# Pairing with a strand of 6-carboxy-5,6,7,8-tetrahydropterin synthase

How does a small protein grip a surface where exposed backbone, aromatic rings and charged side chains lie close together? Every polar group it covers gives up water and needs something in return. That is the problem at this site on 6-carboxy-5,6,7,8-tetrahydropterin synthase from an Acidobacteriota bacterium.

Target sequence: MRFTICSSFLATHRIRIDVDGTLEPMHAHNWRIGAFLTVPENNMGAVSEAEAFLSEWVSRYDGNCLNDVAPFDAINPTAEEVARALADEITDSVPKATVECIEVGEAAGFSAIYWPEAK

Starting 70-residue minibinder: MKLIPLKPYKFIVRSGKFTVIQPTNVLQDVETGKYYFRDPETGRLYEIESEDLESAKNDTIHIEDPKLVN

Predicted starting complex, target first:
Amino acid sequence: MRFTICSSFLATHRIRIDVDGTLEPMHAHNWRIGAFLTVPENNMGAVSEAEAFLSEWVSRYDGNCLNDVAPFDAINPTAEEVARALADEITDSVPKATVECIEVGEAAGFSAIYWPEAK
Amino acid sequence: MKLIPLKPYKFIVRSGKFTVIQPTNVLQDVETGKYYFRDPETGRLYEIESEDLESAKNDTIHIEDPKLVN
Repeated sequence: MRFTICSSFLATHRIRIDVDGTLEPMHAHNWRIGAFLTVPENNMGAVSEAEAFLSEWVSRYDGNCLNDVAPFDAINPTAEEVARALADEITDSVPKATVECIEVGEAAGFSAIYWPEAK
Repeated sequence: MKLIPLKPYKFIVRSGKFTVIQPTNVLQDVETGKYYFRDPETGRLYEIESEDLESAKNDTIHIEDPKLVN
């Protein structure tokens, strides 16, 4: 059974620019999360576990600077890295859910999609 | 090289396990006529194949495994 969870949070981040190594100023975004999952057919318990996990995960970053909260205190908090981190954590923490992809939007028209099984 | 911006496109760029969707300008090198785009998040410059630009529809360009220049 395919299932989608949508969530959002307000957080700041700062990105190190690869080409010259400069650290950009801190910017705030309304981060948009789309988790595209598969769970066992009619398993509403697995759906509830995935929803609860995503709610807790979002609460770590909401109202914060991403750079101050693991793992983004060590990893450049790009939309790509945020998407991969969430996919990995769902896989580890919600074993009955399979991640098809995670979409992370940080600005109008800008998003990254992570596919755990390269397509 | 001397890059000038053309109109913005919606870029859909696939590389490895990622798809990145972003609006940015197609850039043209006035010396060679070649096309590029810059990833605004990382500053990296990528070459656009003319066929991908010619195939664009509704100001949307699809690129797979773009060639890094810088």

All structures here are computed, and each verdict on binding comes from a predicted score for the interface, not from a measurement. Every trial mutates the parent, meaning the best design so far. Mutations always refer to the binder.

## The binder's strands and their surroundings

Trial 1. What does p.Arg14His do in the binder's first strand?

Prediction: It leaves the score essentially unchanged. Arg14 hydrogen-bonds to the backbone of target Lys119, whereas the shorter histidine finds no lasting partner. That bond to the end of the target chain seems dispensable. The parent stays.

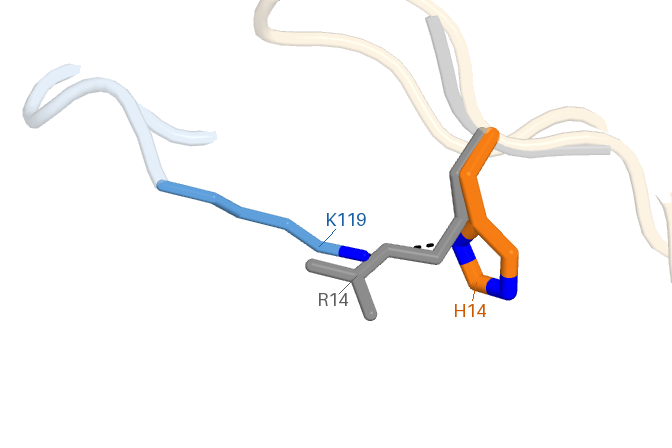
The p.Arg14His site near target Lys119, with the old side chain gray, the new one orange and target residues blue, as in all close-ups. Throughout, dashed lines are the polar contacts of just the one model drawn; the text goes by what most predictions agree on, which may be fewer bonds.

Trial 2. What follows from combining p.Pro23Ile in the second strand with p.Asp39Lys in the third?

Prediction: The pair is superior by the score and becomes the parent. Ile23 rests against target Gly109, as proline did, and adds a backbone hydrogen bond to it; unlike proline, isoleucine has an amide hydrogen to offer. Lys39 turns a repulsion with target Glu80 into a salt bridge. Both changes make chemical sense, but their shares cannot be separated.

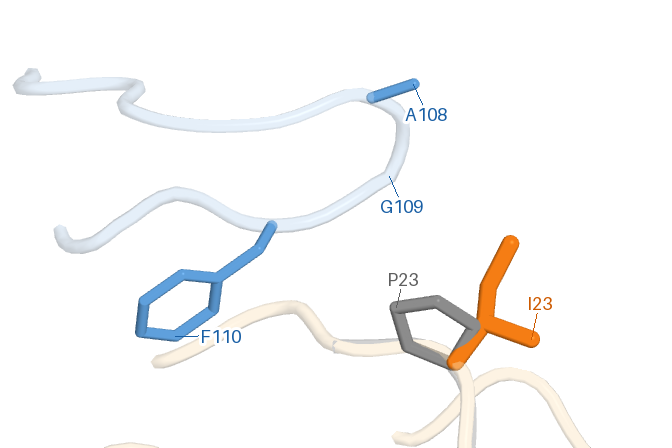
The p.Pro23Ile site with target Ala108, Gly109 and Phe110.

Trial 3. How does p.Phe18Asn fare in the second strand?

Prediction: It is expected to hurt severely, and the parent stands. Phe18 lies against target Glu80, Arg84 and Tyr114; with asparagine, the binder cannot be placed reliably. A small amide probably cannot replace the broad nonpolar surface of the ring.

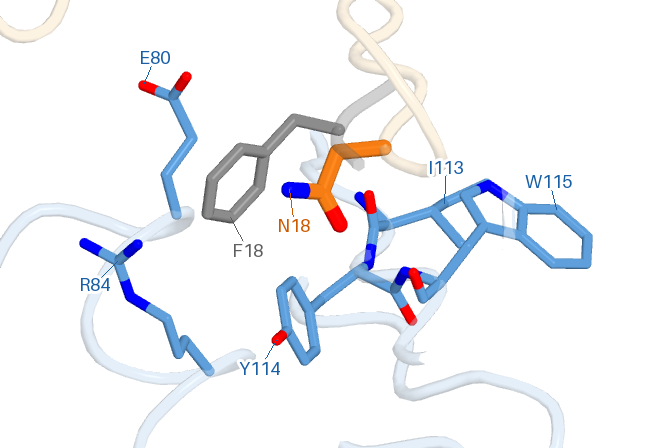
The p.Phe18Asn variant overlaid on the parent's pose, with target Glu80, Arg84 and Tyr114.

Trial 4. What happens when neighbouring strand residues change together, through p.Phe18Glu and p.Thr19Phe?

Prediction: This variant is far inferior by the score and is dropped. It has no dependable bound model. Gone are the Phe18 ring and the Thr19 side chain, which touches target Ile113 and hydrogen-bonds to Trp115. Either loss could be responsible.

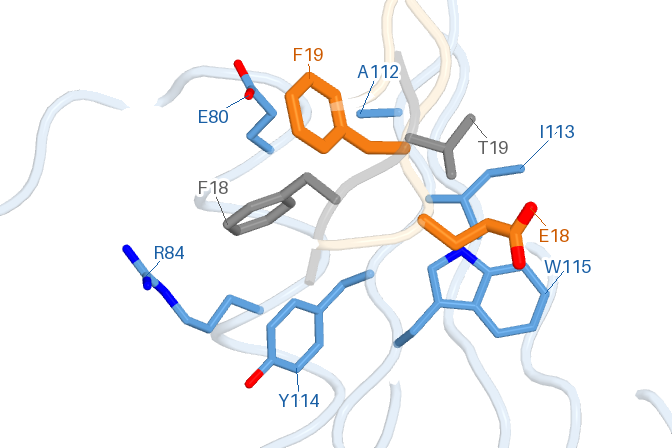
The p.Phe18Glu and p.Thr19Phe variant overlaid on the parent's pose, with target Glu80, Arg84, Ile113, Tyr114 and Trp115.

## The loop after the third strand

Trial 5. What is the effect of p.Glu41Met in this loop?

Prediction: Binding is predicted to be impaired, so Glu41 stays. Although close to the like charges of target Glu80 and Glu106, the glutamate nestles against Ile15, Thr78, Glu106 and Phe110 and hydrogen-bonds to the Ala79 backbone. Methionine merely grazes target His13, Glu24, His27 and Glu106. The bond and the fit apparently outweigh the repulsion.

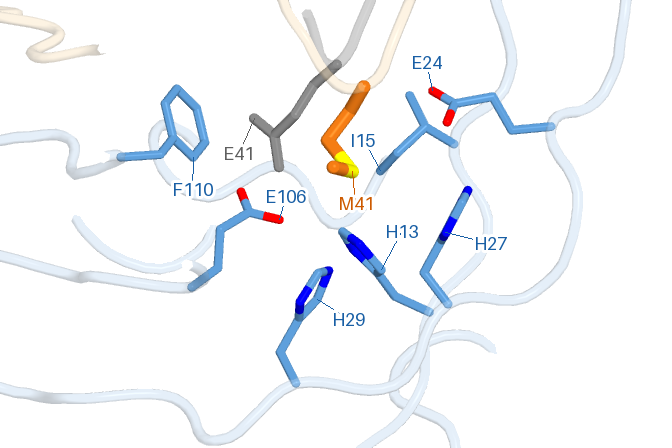
The p.Glu41Met site with target His13, Ile15, Glu24, His27, Glu106 and Phe110.

## The second strand and its neighbours

Trial 6. What comes of p.Val20Leu in the second strand together with p.Arg44Lys in the fourth?

Prediction: The pair is predicted to be harmless but offers no gain, and is not kept. Val20 touches target Glu80 and Phe110, while the longer leucine meets Ala112 instead. Lys44 preserves arginine's packing and salt bridge with target Asp18. One nonpolar contact may simply substitute for another.

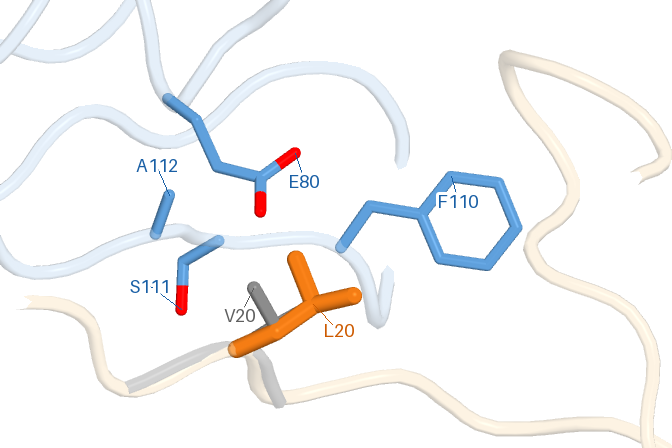
The p.Val20Leu site with target Glu80, Phe110 and Ala112.

Trial 7. Where does p.Phe18Leu leave the second strand?

Prediction: It is inferior by the score, and the parent remains. Leucine still reaches target Glu80 and Tyr114 but misses Arg84, and binder Thr19 loses its packing against target Ile113. Being hydrophobic is evidently not the whole requirement.

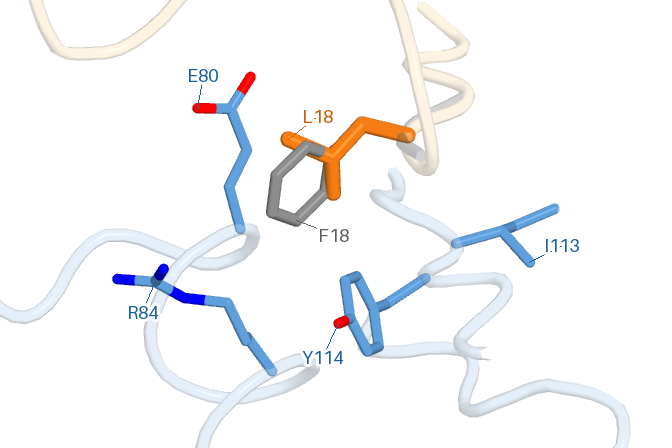
The p.Phe18Leu site with target Glu80, Arg84, Ile113 and Tyr114.

Trial 8. What does p.Arg44Lys do alone in the fourth strand?

Prediction: It neither helps nor hurts by the score, so the parent is unchanged. Both long, positive side chains lean on target Asp18 and form a salt bridge with it. This also suggests that the lysine concealed no large effect of Leu20 in trial 6.

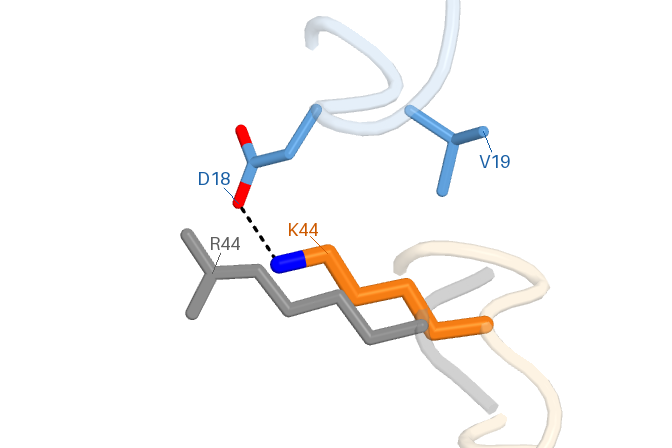
The p.Arg44Lys site with target Asp18 and Val19.

Trial 9. And what about p.Arg44Asn at the same position?

Prediction: This too is expected to be harmless, without displacing the parent. A hydrogen bond to target Asp18 replaces the packing and salt bridge. A neutral polar group seems sufficient here.

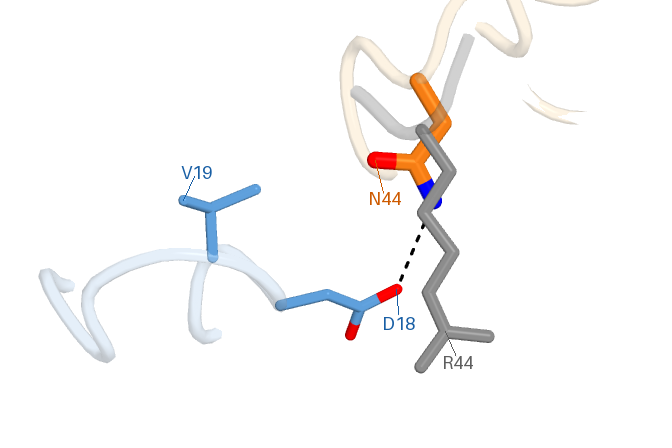
The p.Arg44Asn site with target Asp18 and Val19.

Trial 10. How does the binder respond to p.Ile21Gln in the second strand plus p.Lys39Leu in the third?

Prediction: The combination is predicted to impair binding greatly and is discarded. Gln21 retains isoleucine's backbone hydrogen bond with target Ser111, but Leu39 gives up the Glu80 salt bridge and gains no stable contact. The lost charge pair is a plausible cause, though glutamine may also support the strand less well.

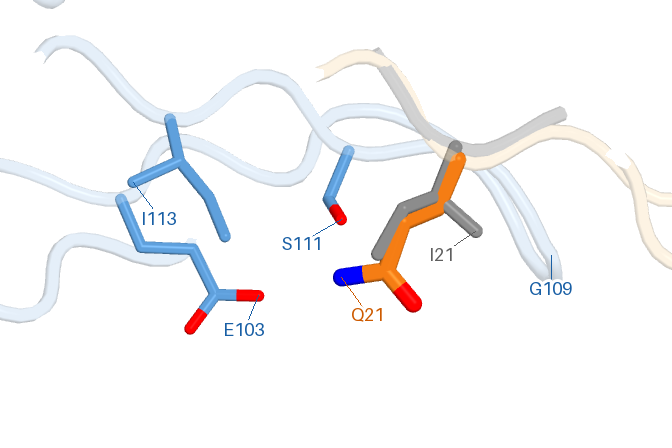
The p.Ile21Gln site with target Gly109, Ser111 and Ile113.

Trial 11. What does p.Phe18Glu do by itself in the second strand?

Prediction: It is expected to be very harmful, and Phe18 stays. The ring's contacts with target Glu80, Arg84 and Tyr114 give way to no trustworthy placement at all. Glutamate might have paired with Arg84, but it also brings negative charge toward Glu80. This mutation suffices for a loss like that in trial 4, leaving the effect of Phe19 unknown.

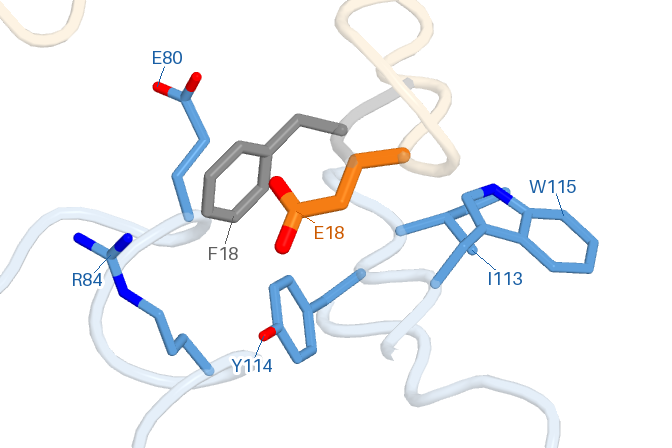
The p.Phe18Glu variant overlaid on the parent's pose, with target Glu80, Arg84 and Tyr114.

Trial 12. What is the result of p.Thr19Leu, one step along the strand?

Prediction: The score is far inferior to the parent's, so threonine is retained. Leucine keeps the backbone bond with target Ile113 and lies against both Ile113 and Trp115, yet the hydrogen bond to Trp115 disappears. Nonpolar contact seems a poor trade for threonine's hydroxyl.

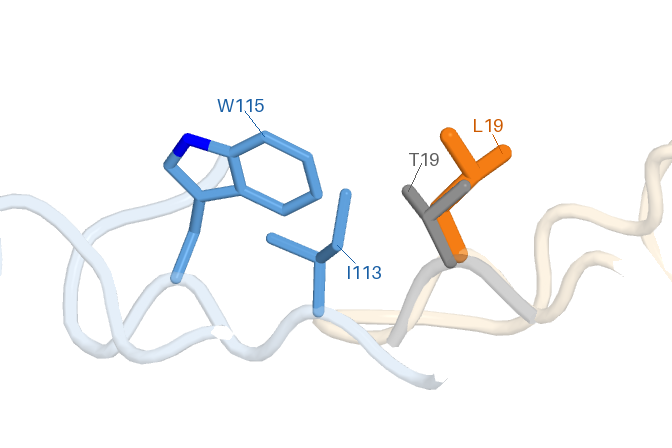
The p.Thr19Leu site with target Ile113 and Trp115.

Trial 13. How does p.Phe18Met compare in the second strand?

Prediction: It scores about level with the parent, which stays. Methionine touches target Glu80 and Tyr114, while the Arg84 contact and binder Thr19's packing on target Ile113 are lost. Leucine shows the same pattern and fares worse, so these contacts do not explain the difference. Perhaps the flexible, unbranched chain adapts better.

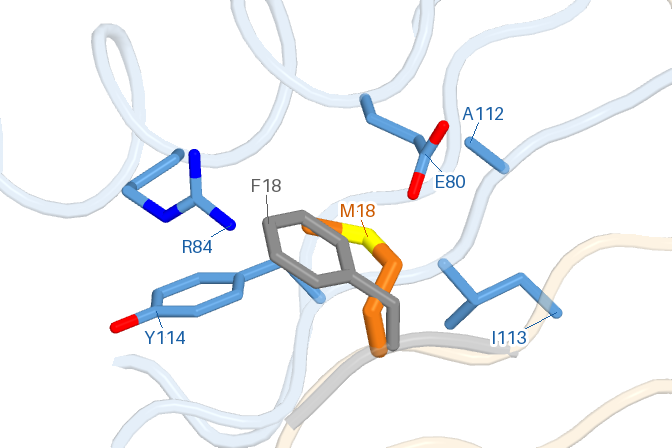
The p.Phe18Met site with target Glu80, Arg84, Ile113 and Tyr114.

## The loop and the strands around it

Trial 14. What does p.Pro40Leu do in the loop after the third strand?

Prediction: It is predicted to improve binding and joins the parent. Proline sits against target Phe110, whereas leucine only brushes it in this model, so direct contact does not account for the gain. Releasing proline's backbone constraint may let the loop settle more comfortably.

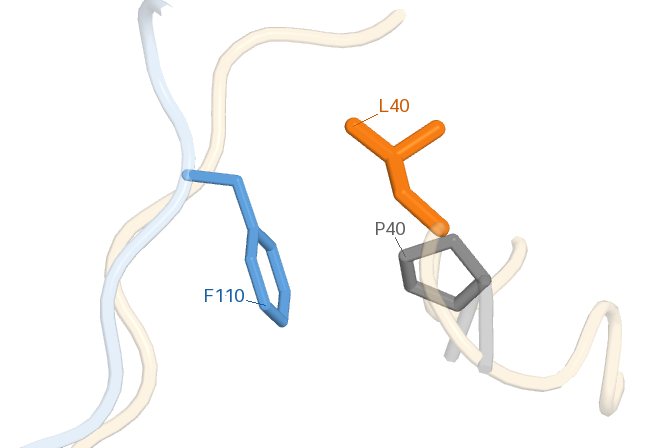
The p.Pro40Leu site with target Phe110.

Trial 15. What happens with p.Ile21Thr in the second strand and p.Glu41Arg in the loop?

Prediction: Together they are expected to hurt badly, and neither is carried forward. Thr21 keeps the backbone bond with target Ser111. Arg41 still touches target Ile15 and Phe110 and forms salt bridges with Glu24 and Glu106, while binder Thr42 gains contact with target Asp18. However, the packing on target Thr78 and Ala79 and the bond to the Ala79 backbone vanish. That loss would fit the methionine result, but Thr21 may share the blame.

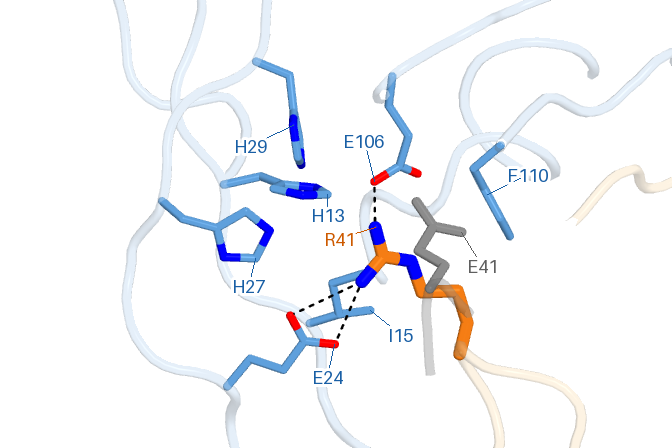
The p.Glu41Arg site with target Ile15, Glu24, Glu106 and Phe110.

Trial 16. How does the second strand take p.Phe18Ile?

Prediction: It is predicted to be strongly harmful, and the parent holds. Isoleucine contacts target Glu80 and Tyr114 without reaching Arg84, just as the tolerated methionine does. The contacts leave the penalty unexplained; branching close to the backbone may fit poorly here.

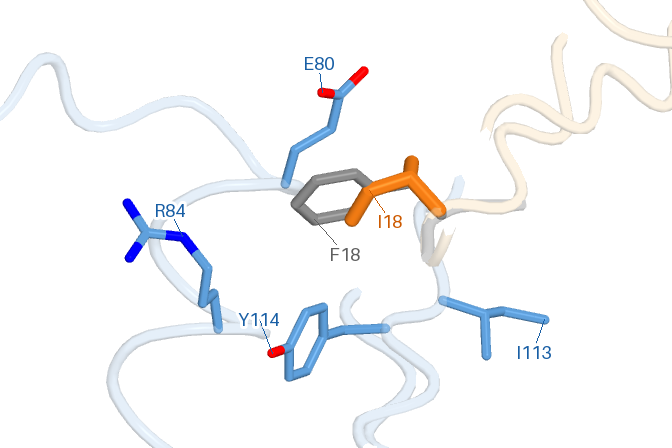
The p.Phe18Ile site with target Glu80, Arg84 and Tyr114.

Trial 17. What follows from p.Thr19Val next door?

Prediction: Binding is predicted to be greatly impaired, so Thr19 stays. The backbone bond with target Ile113 survives, but packing on Ile113 and the hydrogen bond to Trp115 do not. Valine is nearly threonine's shape, with a methyl replacing the hydroxyl. Taken with leucine, this points to the hydroxyl as the feature that matters.

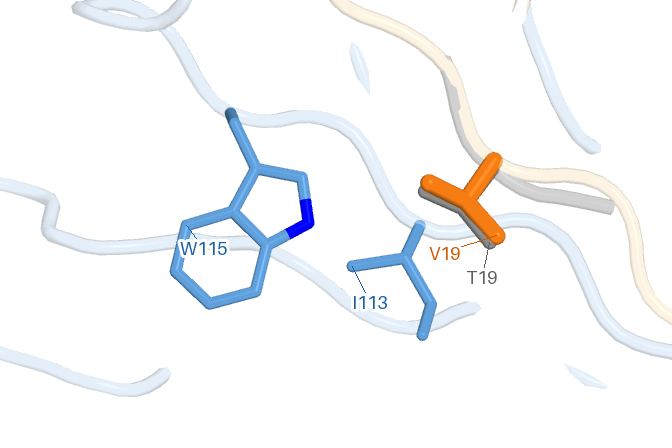
The p.Thr19Val site with target Ile113 and Trp115.

Trial 18. What does p.Phe37Tyr do in the third strand?

Prediction: It is expected to help and becomes the parent. Neither ring makes sustained contact with the target, but binder Lys39 now also packs against target Phe110. The benefit is presumably indirect, perhaps through a small shift of nearby side chains.

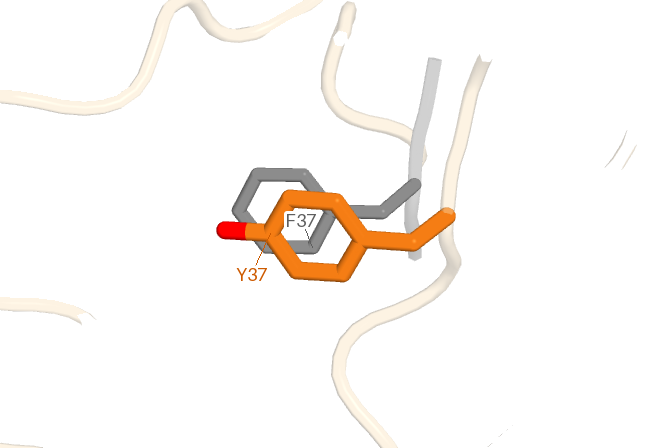
The p.Phe37Tyr site, with no target residue near enough to be drawn.

## The whole interface

The best design carries p.Pro23Ile, p.Phe37Tyr, p.Asp39Lys and p.Pro40Leu. It is far superior to the start by the score, and its interface is predicted with confidence.

Final sequence: MKLIPLKPYKFIVRSGKFTVIQITNVLQDVETGKYYYRKLETGRLYEIESEDLESAKNDTIHIEDPKLVN

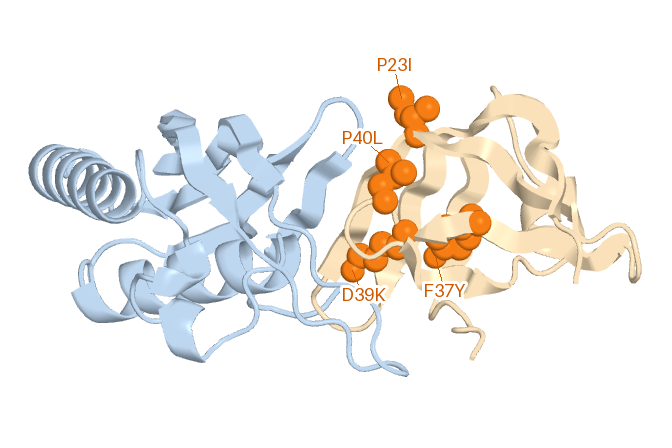
The final complex, with the target pale blue, the binder pale orange and side chains that differ from the start as orange spheres.

So what does this target want? The predictions favor an extended strand in which binder Lys17, Thr19, Ile21 and Ile23 pair their backbones with target Trp115, Ile113, Ser111 and Gly109, respectively.

Along that strand, they favor phenylalanine at binder position 18, against target Glu80, Arg84 and Tyr114. Methionine is tolerated, but the branched and polar replacements tried are best avoided. Position 19 calls for threonine, with its hydrogen bond to target Trp115, over a purely nonpolar side chain. Position 20 appears to accept valine or leucine. Isoleucine is the cautious choice at 21, although its replacements are never tested alone.

Beside the strand, the predictions favor Tyr37 and Leu40, along with Lys39 facing target Glu80, though the evidence for Lys39 and Ile23 comes only from paired mutations. They also favor keeping Glu41 bonded to the backbone of target Ala79, so a nearby like charge is not reason enough to remove a well-seated residue. Binder positions 14 and 44 appear forgiving.